Mutational analysis of a minibinder against a Roseisolibacter TonB C-terminal domain-containing protein

Target, the Roseisolibacter protein or a domain of it: MPALRAALRDTVATRRVHVAGEVARTAILADRARAVVSRVDGEVRAHVVVSARGRVEPGLVEILPGSDAELAERLLAVLPQWRFRPAERRGGTRVRQLVLVTVRSRDRHTSVDLQPAPRPEP

Starting binder, 68 residues: MSDYDPFDDEEDPEERLYYAKKFAKLFKEDYKELIKTYGKVYEEYFKFMKEWYKEEIKEAEKELKKKK

Predicted structure:
């Protein structure tokens, strides 16, 4: 995915994708019915763009180095089905946001953490 | 009122169309290399991605017709 990784970074740098510190309220995962299910312990971290309509933009997903490959597959299988309350900037306007998604699996228990992501370095 | 501002929408249909076409073209040109690099297990995600950008093109074109 070198071309997709480059396109993500170009999109964040040149389009209206909001990063950490640029939103008044971060996106909130609204529907977790399709949870990440894993039989392995580990962690996956991903940069994900959540659209202003609360959907994952699939061309703008990057699995970060050090992530567990099986968890990454499981995350990618469910991301298209996730729904968010989109991020809002000051004044309530819905915006596209870069989010760091962290999924941790331990003893078959999975947790999902969402945080505003900083702008990726070149 | 703050939740309903048609001019504060980052989804400008001309930009939306431009980028949807760009990503759709990128996937057509690089699909074989993407599958080779990331494996068959990601094939379903890539198919979803392709269909997503096809739908984005249709929706952006529809929005542009409404603005005329």
């Amino acid at each position: 995915m070198p071309a997709l990784r480059a396109a993500l970074r170009d999109t964040v740098a040149t389009r209206r994708v909001h990063v950490a510190g640029e939103v008044a309220r971060t996106a909130i995962l609204a529907d977790r019915a399709r949870a990440v299910v894993s039989r392995v312990d580990g962690e996956v971290r991903a940069h994900v763009v959540v659209s202003a309509r609360g959907r994952v933009e699939p061309g703008l997903v990057e699995i970060l180095p050090g992530s567990d490959a099986e968890l990454a597959e499981r995350l990618l299988a469910v991301l298209p089905q996730w729904r968010f309350r989109p991020a809002e900037r000051r004044g309530g306007t819905r915006v596209r946001q870069l989010v760091l998604v962290t999924v941790r699996s331990r003893d078959r228990h999975t947790s999902v953490d969402l945080q505003p992501a900083p702008r990726p370095e070149p | 009122m703050s939740d309903y501002d048609p001019f504060d929408d980052e989804e400008d249909p001309e930009e939306r169309l431009y980028y949807a076409k760009k990503f759709a073209k990128l996937f057509k040109e690089d699909y074989k290399e993407l599958i080779k690099t990331y494996g068959k297990v990601y094939e379903e995600y890539f198919k979803f991605m392709k269909e997503w950008y096809k739908e984005e093109i249709k929706e952006a074109e529809k929005e542009l017709k409404k603005k005329k």

In the starting model, binder helix 3 lay across the target loop from R55 to G59 and the nearby helical residues L76 and P80. Binder helices 1 and 2 and the adjoining loops reached target residues including M1, L4, A7, R15 and E73. All structures and effects described here came from computation, and none was measured in an experiment. Each step mutated the best design so far, called the reference, which was initially the starting binder.

1. D8N changed a binder loop residue that grazed target T93 and R94, and F48Y changed a helix 3 residue resting on target P58 and P80. The modelled interaction became stronger, and this design became the reference. Binder N8 settled against target T93 and R94, hydrogen bonding to the R94 backbone. Binder Y48 kept the ring contacts and added a hydrogen bond to the backbone of target V56. Either new bond could have contributed.

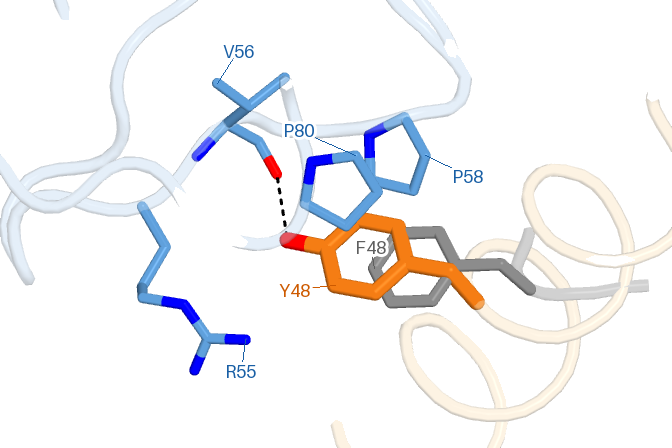
F48Y is shown with the old side chain in gray, the new one in orange, and target R55, V56, P58 and P80 in blue. Throughout, dashed lines are the polar contacts of just the one model drawn; the discussion ignores those that don't recur across predictions.

2. V41A shortened a binder loop residue that lay against target E73. Predicted binding was essentially unchanged, and the reference was retained. Alanine still reached E73, suggesting that the extra methyl groups of valine added little.

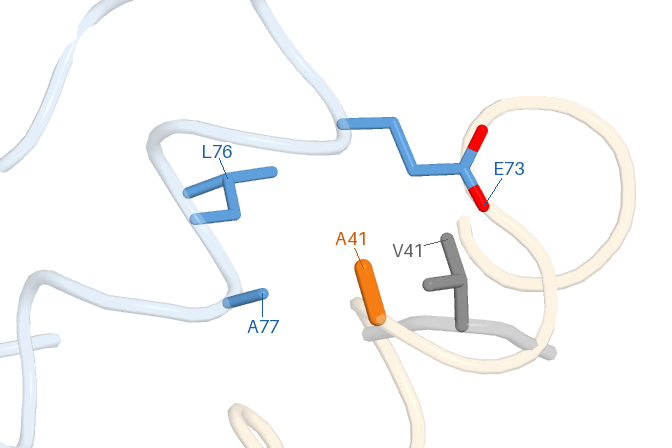
V41A is shown near target E73, L76 and A77, with the old binder laid onto the new pose.

3. L26Y, Y42L and W52E were introduced together. In the binder loops, L26 had touched target L4, while Y42 had contacted target E73 and L76 and hydrogen bonded to the E73 backbone. W52 in helix 3 had covered target S51, R55, E57 and P58. The variant scored far below the reference and could not be placed reliably on the target. Replacing a broad indole with a carboxylate near target E57 was a plausible cause, although the other mutations could not be excluded.

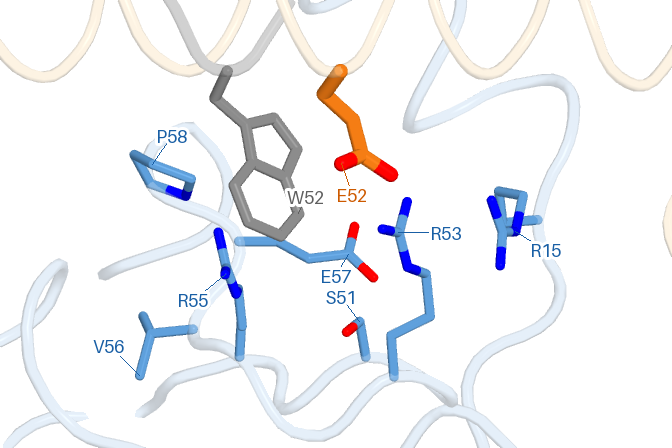
W52E is shown with target residues including S51, R55, E57 and P58.

4. F7Y in the binder's N-terminal loop and K21E in helix 1 altered residues with no persistent target contact. The design scored about level with the reference and was not kept. Neither new side chain engaged the target, which probably explained why even a charge reversal was tolerated.

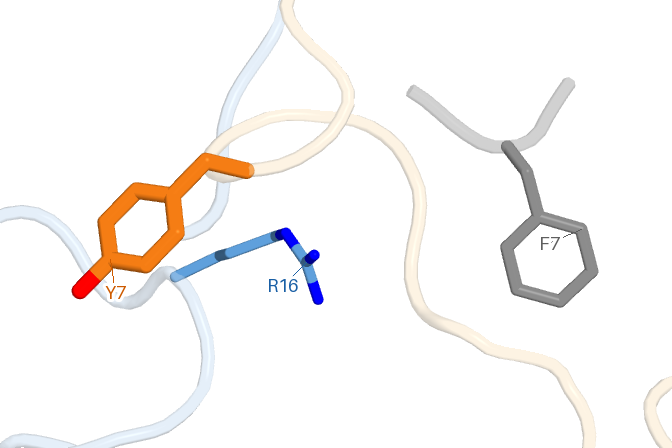
F7Y is shown near target R16, with the old binder superimposed on the new pose.

5. F23Y added a hydroxyl to a helix 1 ring that contacted target A7, G59 and L60, and L34W enlarged a helix 2 residue that touched target M1. The pair was predicted to impair binding and was discarded. No dependable binding geometry emerged. Extra bulk or polarity may have disturbed these largely nonpolar contacts, but the two effects were not separable.

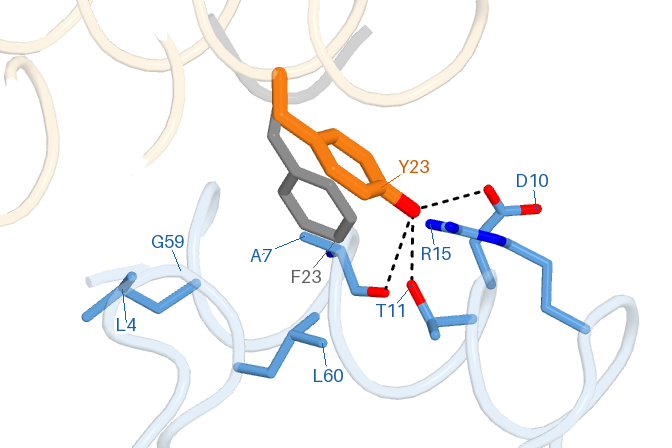
F23Y is shown among target residues including L4, A7, G59 and L60.

6. I35K in helix 2 and E61K in helix 3 placed lysines at binder positions that lacked stable contact with the target. The modelled interaction was neither stronger nor weaker, so the reference stood. Both lysines also stayed clear of the target, and the few contacts lost elsewhere apparently mattered little.

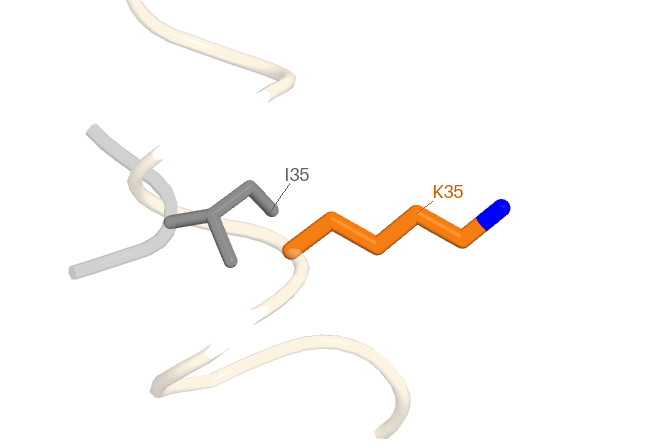
I35K is shown with no target residue close enough to be drawn.

7. E11Q, F23Y and Y38I were combined. Binder loop residue E11 had formed a salt bridge with target R15, F23 had lain against target A7, G59 and L60, and loop residue Y38 had touched target M1. The result was expected to be a much weaker binder, and its position on the target was uncertain. Removing a charge pair while altering two aromatic contacts may have had a cumulative cost.

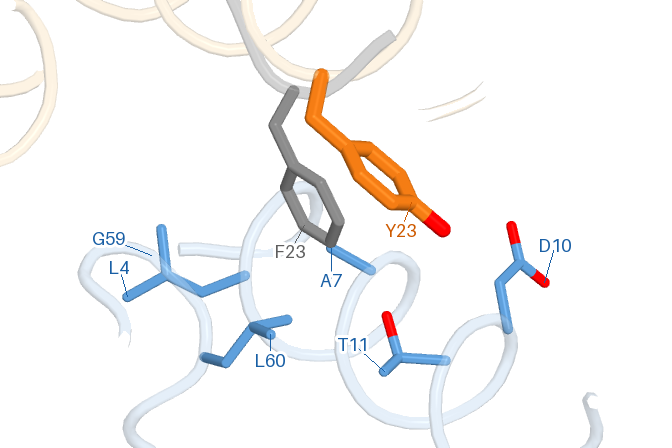
F23Y is shown with nearby target residues including A7, T11, G59 and L60.

8. R16W, Y19F and F23L altered one face of binder helix 1. Binder R16 had sat near the like charge of target R53, Y19 had contacted target R15 and hydrogen bonded to target T14, and F23 had met target A7, G59 and L60. The modelled interaction became much weaker, with no well-defined pose. Any relief of charge repulsion was presumably outweighed by the bulky tryptophan, the missing hydroxyl or the loss of the ring at position 23.

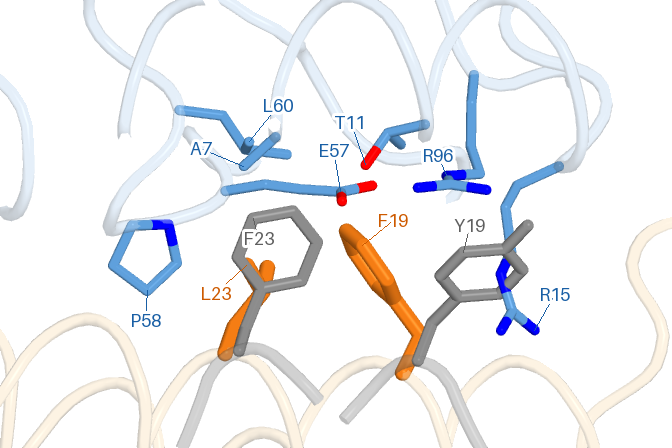
Y19F and F23L are shown with target residues including A7, T11, R15 and L60.

9. F7Y, Y42P and E44K were made together. Binder F7 and E44 had no lasting target contacts, whereas Y42, in the loop before helix 3, had touched target E73 and L76 and bonded to the E73 backbone. This design scored above the reference and replaced it. The pose shifted, with P42 lying against target E73, L76 and A77, K44 brushing target A77, P80 and Q81, and Y7 just reaching target T93. Binder Y38 also gained a hydrogen bond to the backbone of target V61. Proline may have stiffened the loop and fitted the target helix more compactly, although the charge reversal could also have helped. F7Y had shown no evident benefit in step 4.

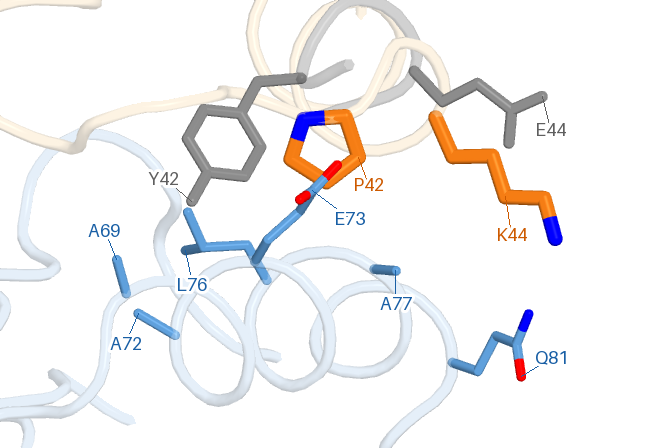
Y42P and E44K are shown with target residues including E73, L76, A77 and Q81.

10. Y7Q, Y19D and W52Q replaced three binder aromatics. Y7 had grazed target T93, Y19 had contacted target R15 and hydrogen bonded to target D10, and W52 had spanned target S51, R55, E57 and P58. The combination was predicted to impair binding and was dropped. Q7 made only marginal contact, D19 formed a salt bridge with target R15, and Q52 retained P58 alone. Other salt bridges were both gained and lost. As in step 3, the loss of the tryptophan surface was a likely contributor, though it was not tested alone.

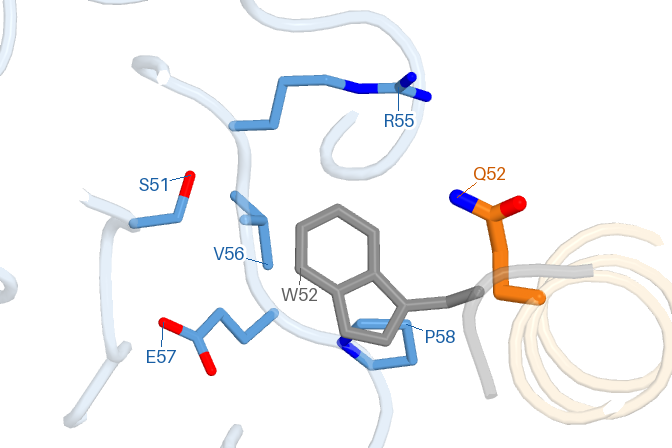
W52Q is shown with target S51, R55, V56, E57 and P58.

11. D5Y and E11Y removed two acidic side chains from the binder's N-terminal loop. D5 had no regular partner, and E11 had paired with target R15. Predicted binding hardly moved, leaving the reference in place. Y5 only skimmed target R16, and Y11 made no sustained contact. The salt bridge therefore appeared dispensable, as charge pairs exposed to water often are.

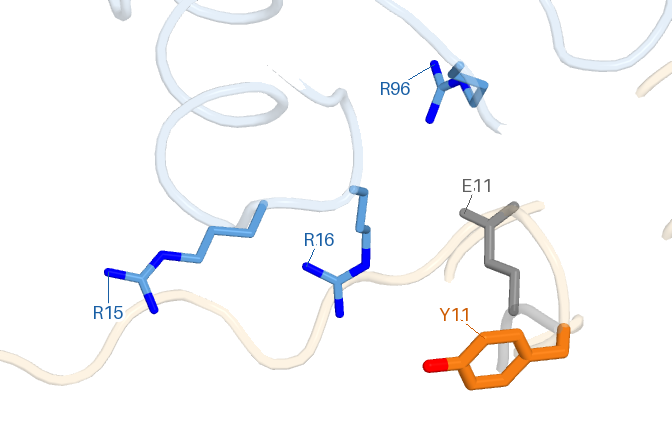
E11Y is shown with target R15, R16 and R96.

12. D9Y replaced a binder loop aspartate that formed a salt bridge with target R89. The variant scored about the same as the reference and was not carried forward. The tyrosine leaned on target R16 instead, so one modest contact may simply have replaced another.

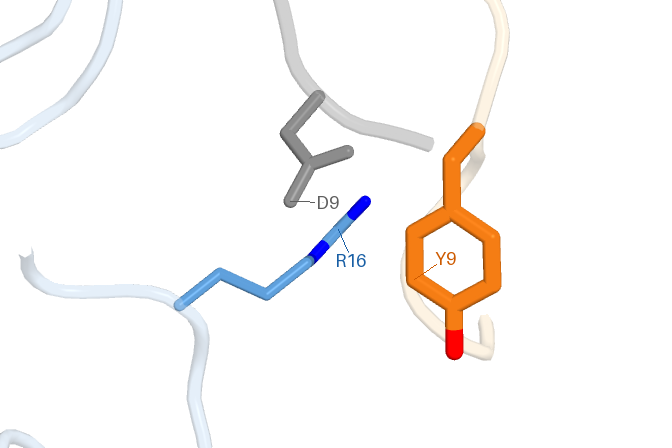
D9Y is shown beside target R16, with the old binder laid onto the new pose.

13. P42Y restored tyrosine where proline had contacted target E73, L76 and A77, and M49K changed a helix 3 residue that rested on target P58. This design was expected to be a far weaker binder, and no reliable complex was obtained. Because Y42 had supported a defined pose earlier, M49K was the likelier cause. A lysine charge would be poorly accommodated against the nonpolar ring of target P58.

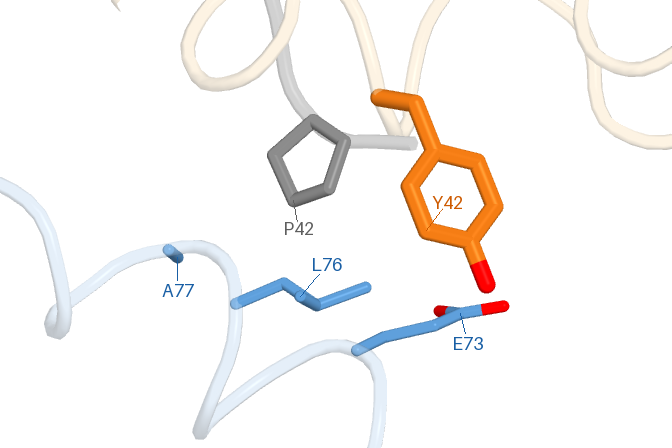
P42Y is shown with target E73, L76 and A77.

14. K40R exchanged basic residues at a binder loop position that touched target E73. The modelled interaction stayed about as strong, and the reference was unchanged. Arginine made the same contact, as might be expected of another long, positively charged side chain.

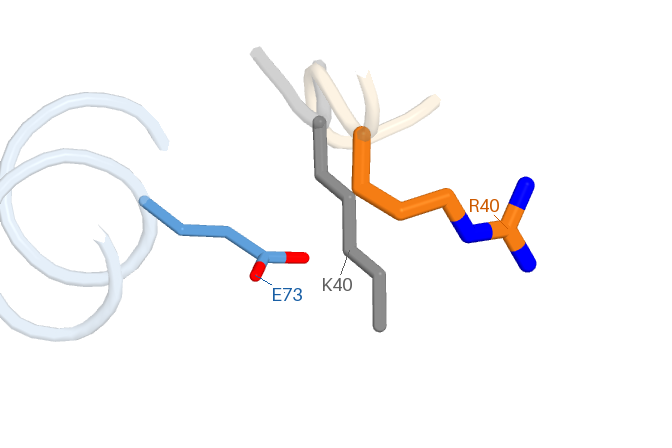
K40R is shown beside target E73.

15. F23Y was paired with K44Y. Binder F23 had contacted target L4, A7 and L60 in this reference, while K44 had lightly touched target A77, P80 and Q81. The design scored below the reference and was set aside. Y23 kept A7 and hydrogen bonded to target T11 but left L4 and L60, and Y44 lay against target P80. Binder L26 and Y38 also lost contact surface, and Y19 lost its bond to target D10. The new contacts seemingly did not cover these losses, which could not be assigned to either mutation alone.

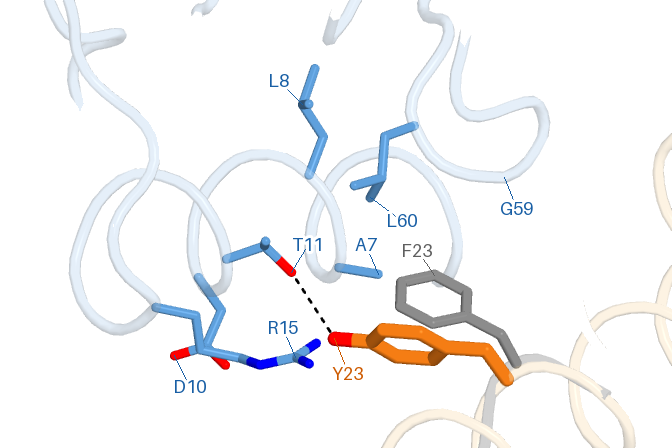
F23Y is shown with target residues including A7, D10, T11 and L60.

16. F27G removed the side chain of a residue in the loop between binder helices 1 and 2 that had contacted target L4 and G59. The mutation was predicted to improve binding greatly, and the design became the reference. Glycine had no steady contact of its own, but the pose shifted. Binder Y7 gained a backbone hydrogen bond to target R89, binder E15 met target R15, and binder L34 met target R5. Binder Y19 and Y38 gave up their bonds to target D10 and V61, respectively. Removing the ring, or adding backbone flexibility, probably allowed a better overall fit.

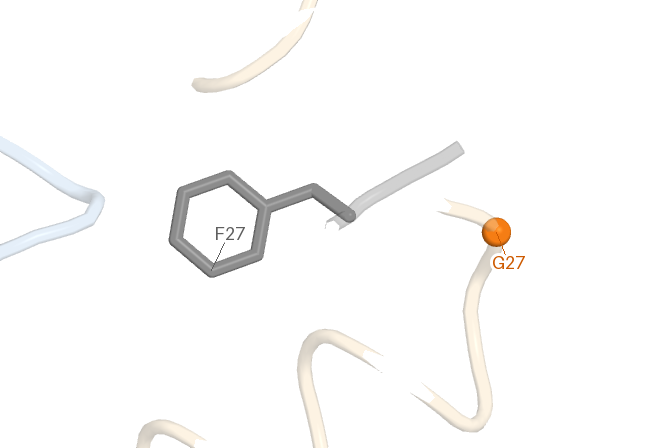
F27G is shown with the old binder laid onto the new pose and no target residue near enough to be drawn.

17. D30T altered a binder helix 2 residue that had no consistent target contact. The modelled interaction became far weaker, and the mutation was rejected. Threonine only grazed target L4, yet the pose moved again, and the binder lost contacts with target R5, R15 and G59 while gaining others with M1 and I63. The local contact did not explain so large an effect. Aspartate may have supported the binder's own conformation in a way that the branched threonine could not.

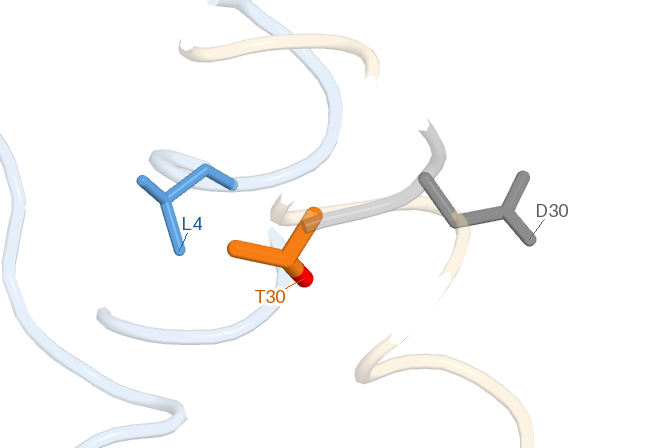
D30T is shown near target L4.

18. F23Y was made alone, in a reference where the binder ring touched only target G59. It had no appreciable effect on predicted binding and was not adopted. Y23 kept that contact, although contacts with target R5, R15 and R16 were lost elsewhere. Tyrosine was thus tolerated in this pose, so the declines in steps 5, 7 and 15 may have reflected the accompanying mutations or the earlier surroundings of the ring.

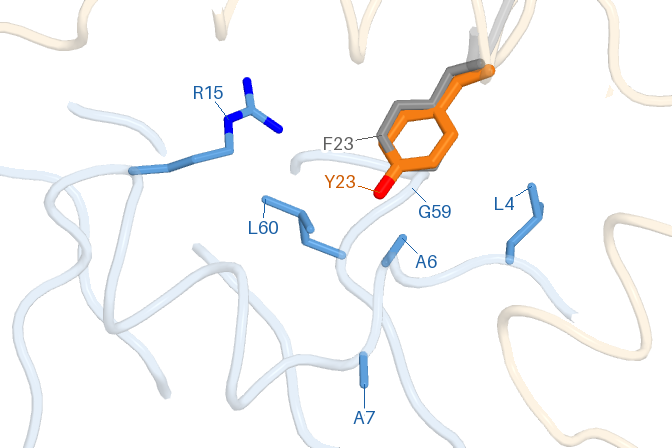
F23Y is shown with target L4, A6, A7, R15, G59 and L60.

19. K21E reversed the charge of a binder helix 1 residue with no stable target partner. The variant scored on a par with the reference, which was retained. Binder F23 lost its contact with target G59, but the glutamate itself remained outside the interface, consistent with step 4.

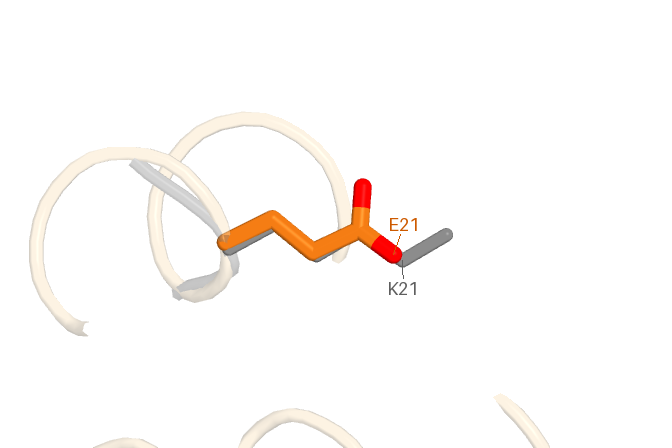
K21E is shown without target residues, none being close enough to draw.

The best design was that of step 16, which carried F7Y, D8N, F27G, Y42P, E44K and F48Y. It was expected to be a much stronger binder than the starting design, and its interface was predicted with confidence.

Final binder: MSDYDPYNDEEDPEERLYYAKKFAKLGKEDYKELIKTYGKVPEKYFKYMKEWYKEEIKEAEKELKKKK

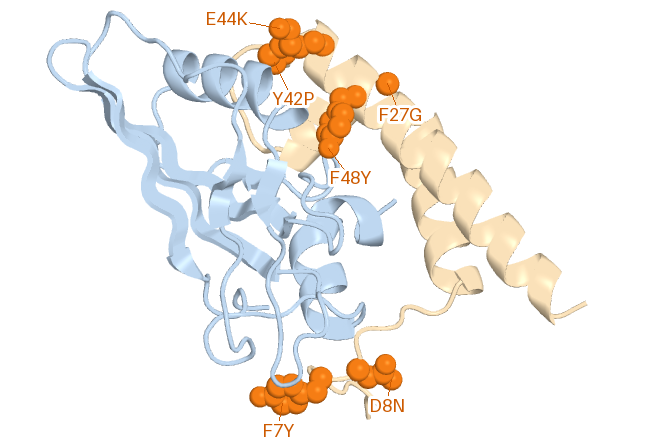
The final complex is shown with the target in pale blue, the binder in pale orange and the side chains that differ from the start as orange spheres.

Overall, the predictions favored an aromatic and nonpolar face on binder helix 3, made of Y45, Y48, M49 and W52, around target P58 and P80. Tyrosines suited this region because the target loop offered backbone groups for hydrogen bonding, with binder Y45, Y48 and Y53 bonding to target P58, V56 and G59, respectively. The favored design also had a compact proline at binder position 42 against target E73, L76 and A77, and glycine in place of a bulky ring at position 27.

In the final pose, binder I35, which had been outside the interface in step 6, lay on target V61, I63 and L76 and formed a backbone hydrogen bond with I63, suggesting a preference for a nonpolar residue there. The binder's N-terminal loop added backbone hydrogen bonds to target R16 and R89. Binder E11, E33, K36 and E59 formed salt bridges with target R96, R5, E62 and R53, respectively.

The predictions disfavored threonine in place of binder D30, even though the aspartate made no steady target contact. They also disfavored designs with lysine at position 49 or with glutamate or glutamine at position 52, although those were tested only alongside other mutations. The changes tried at binder positions 5, 9, 21, 40, 41 and 61 offered no predicted gain.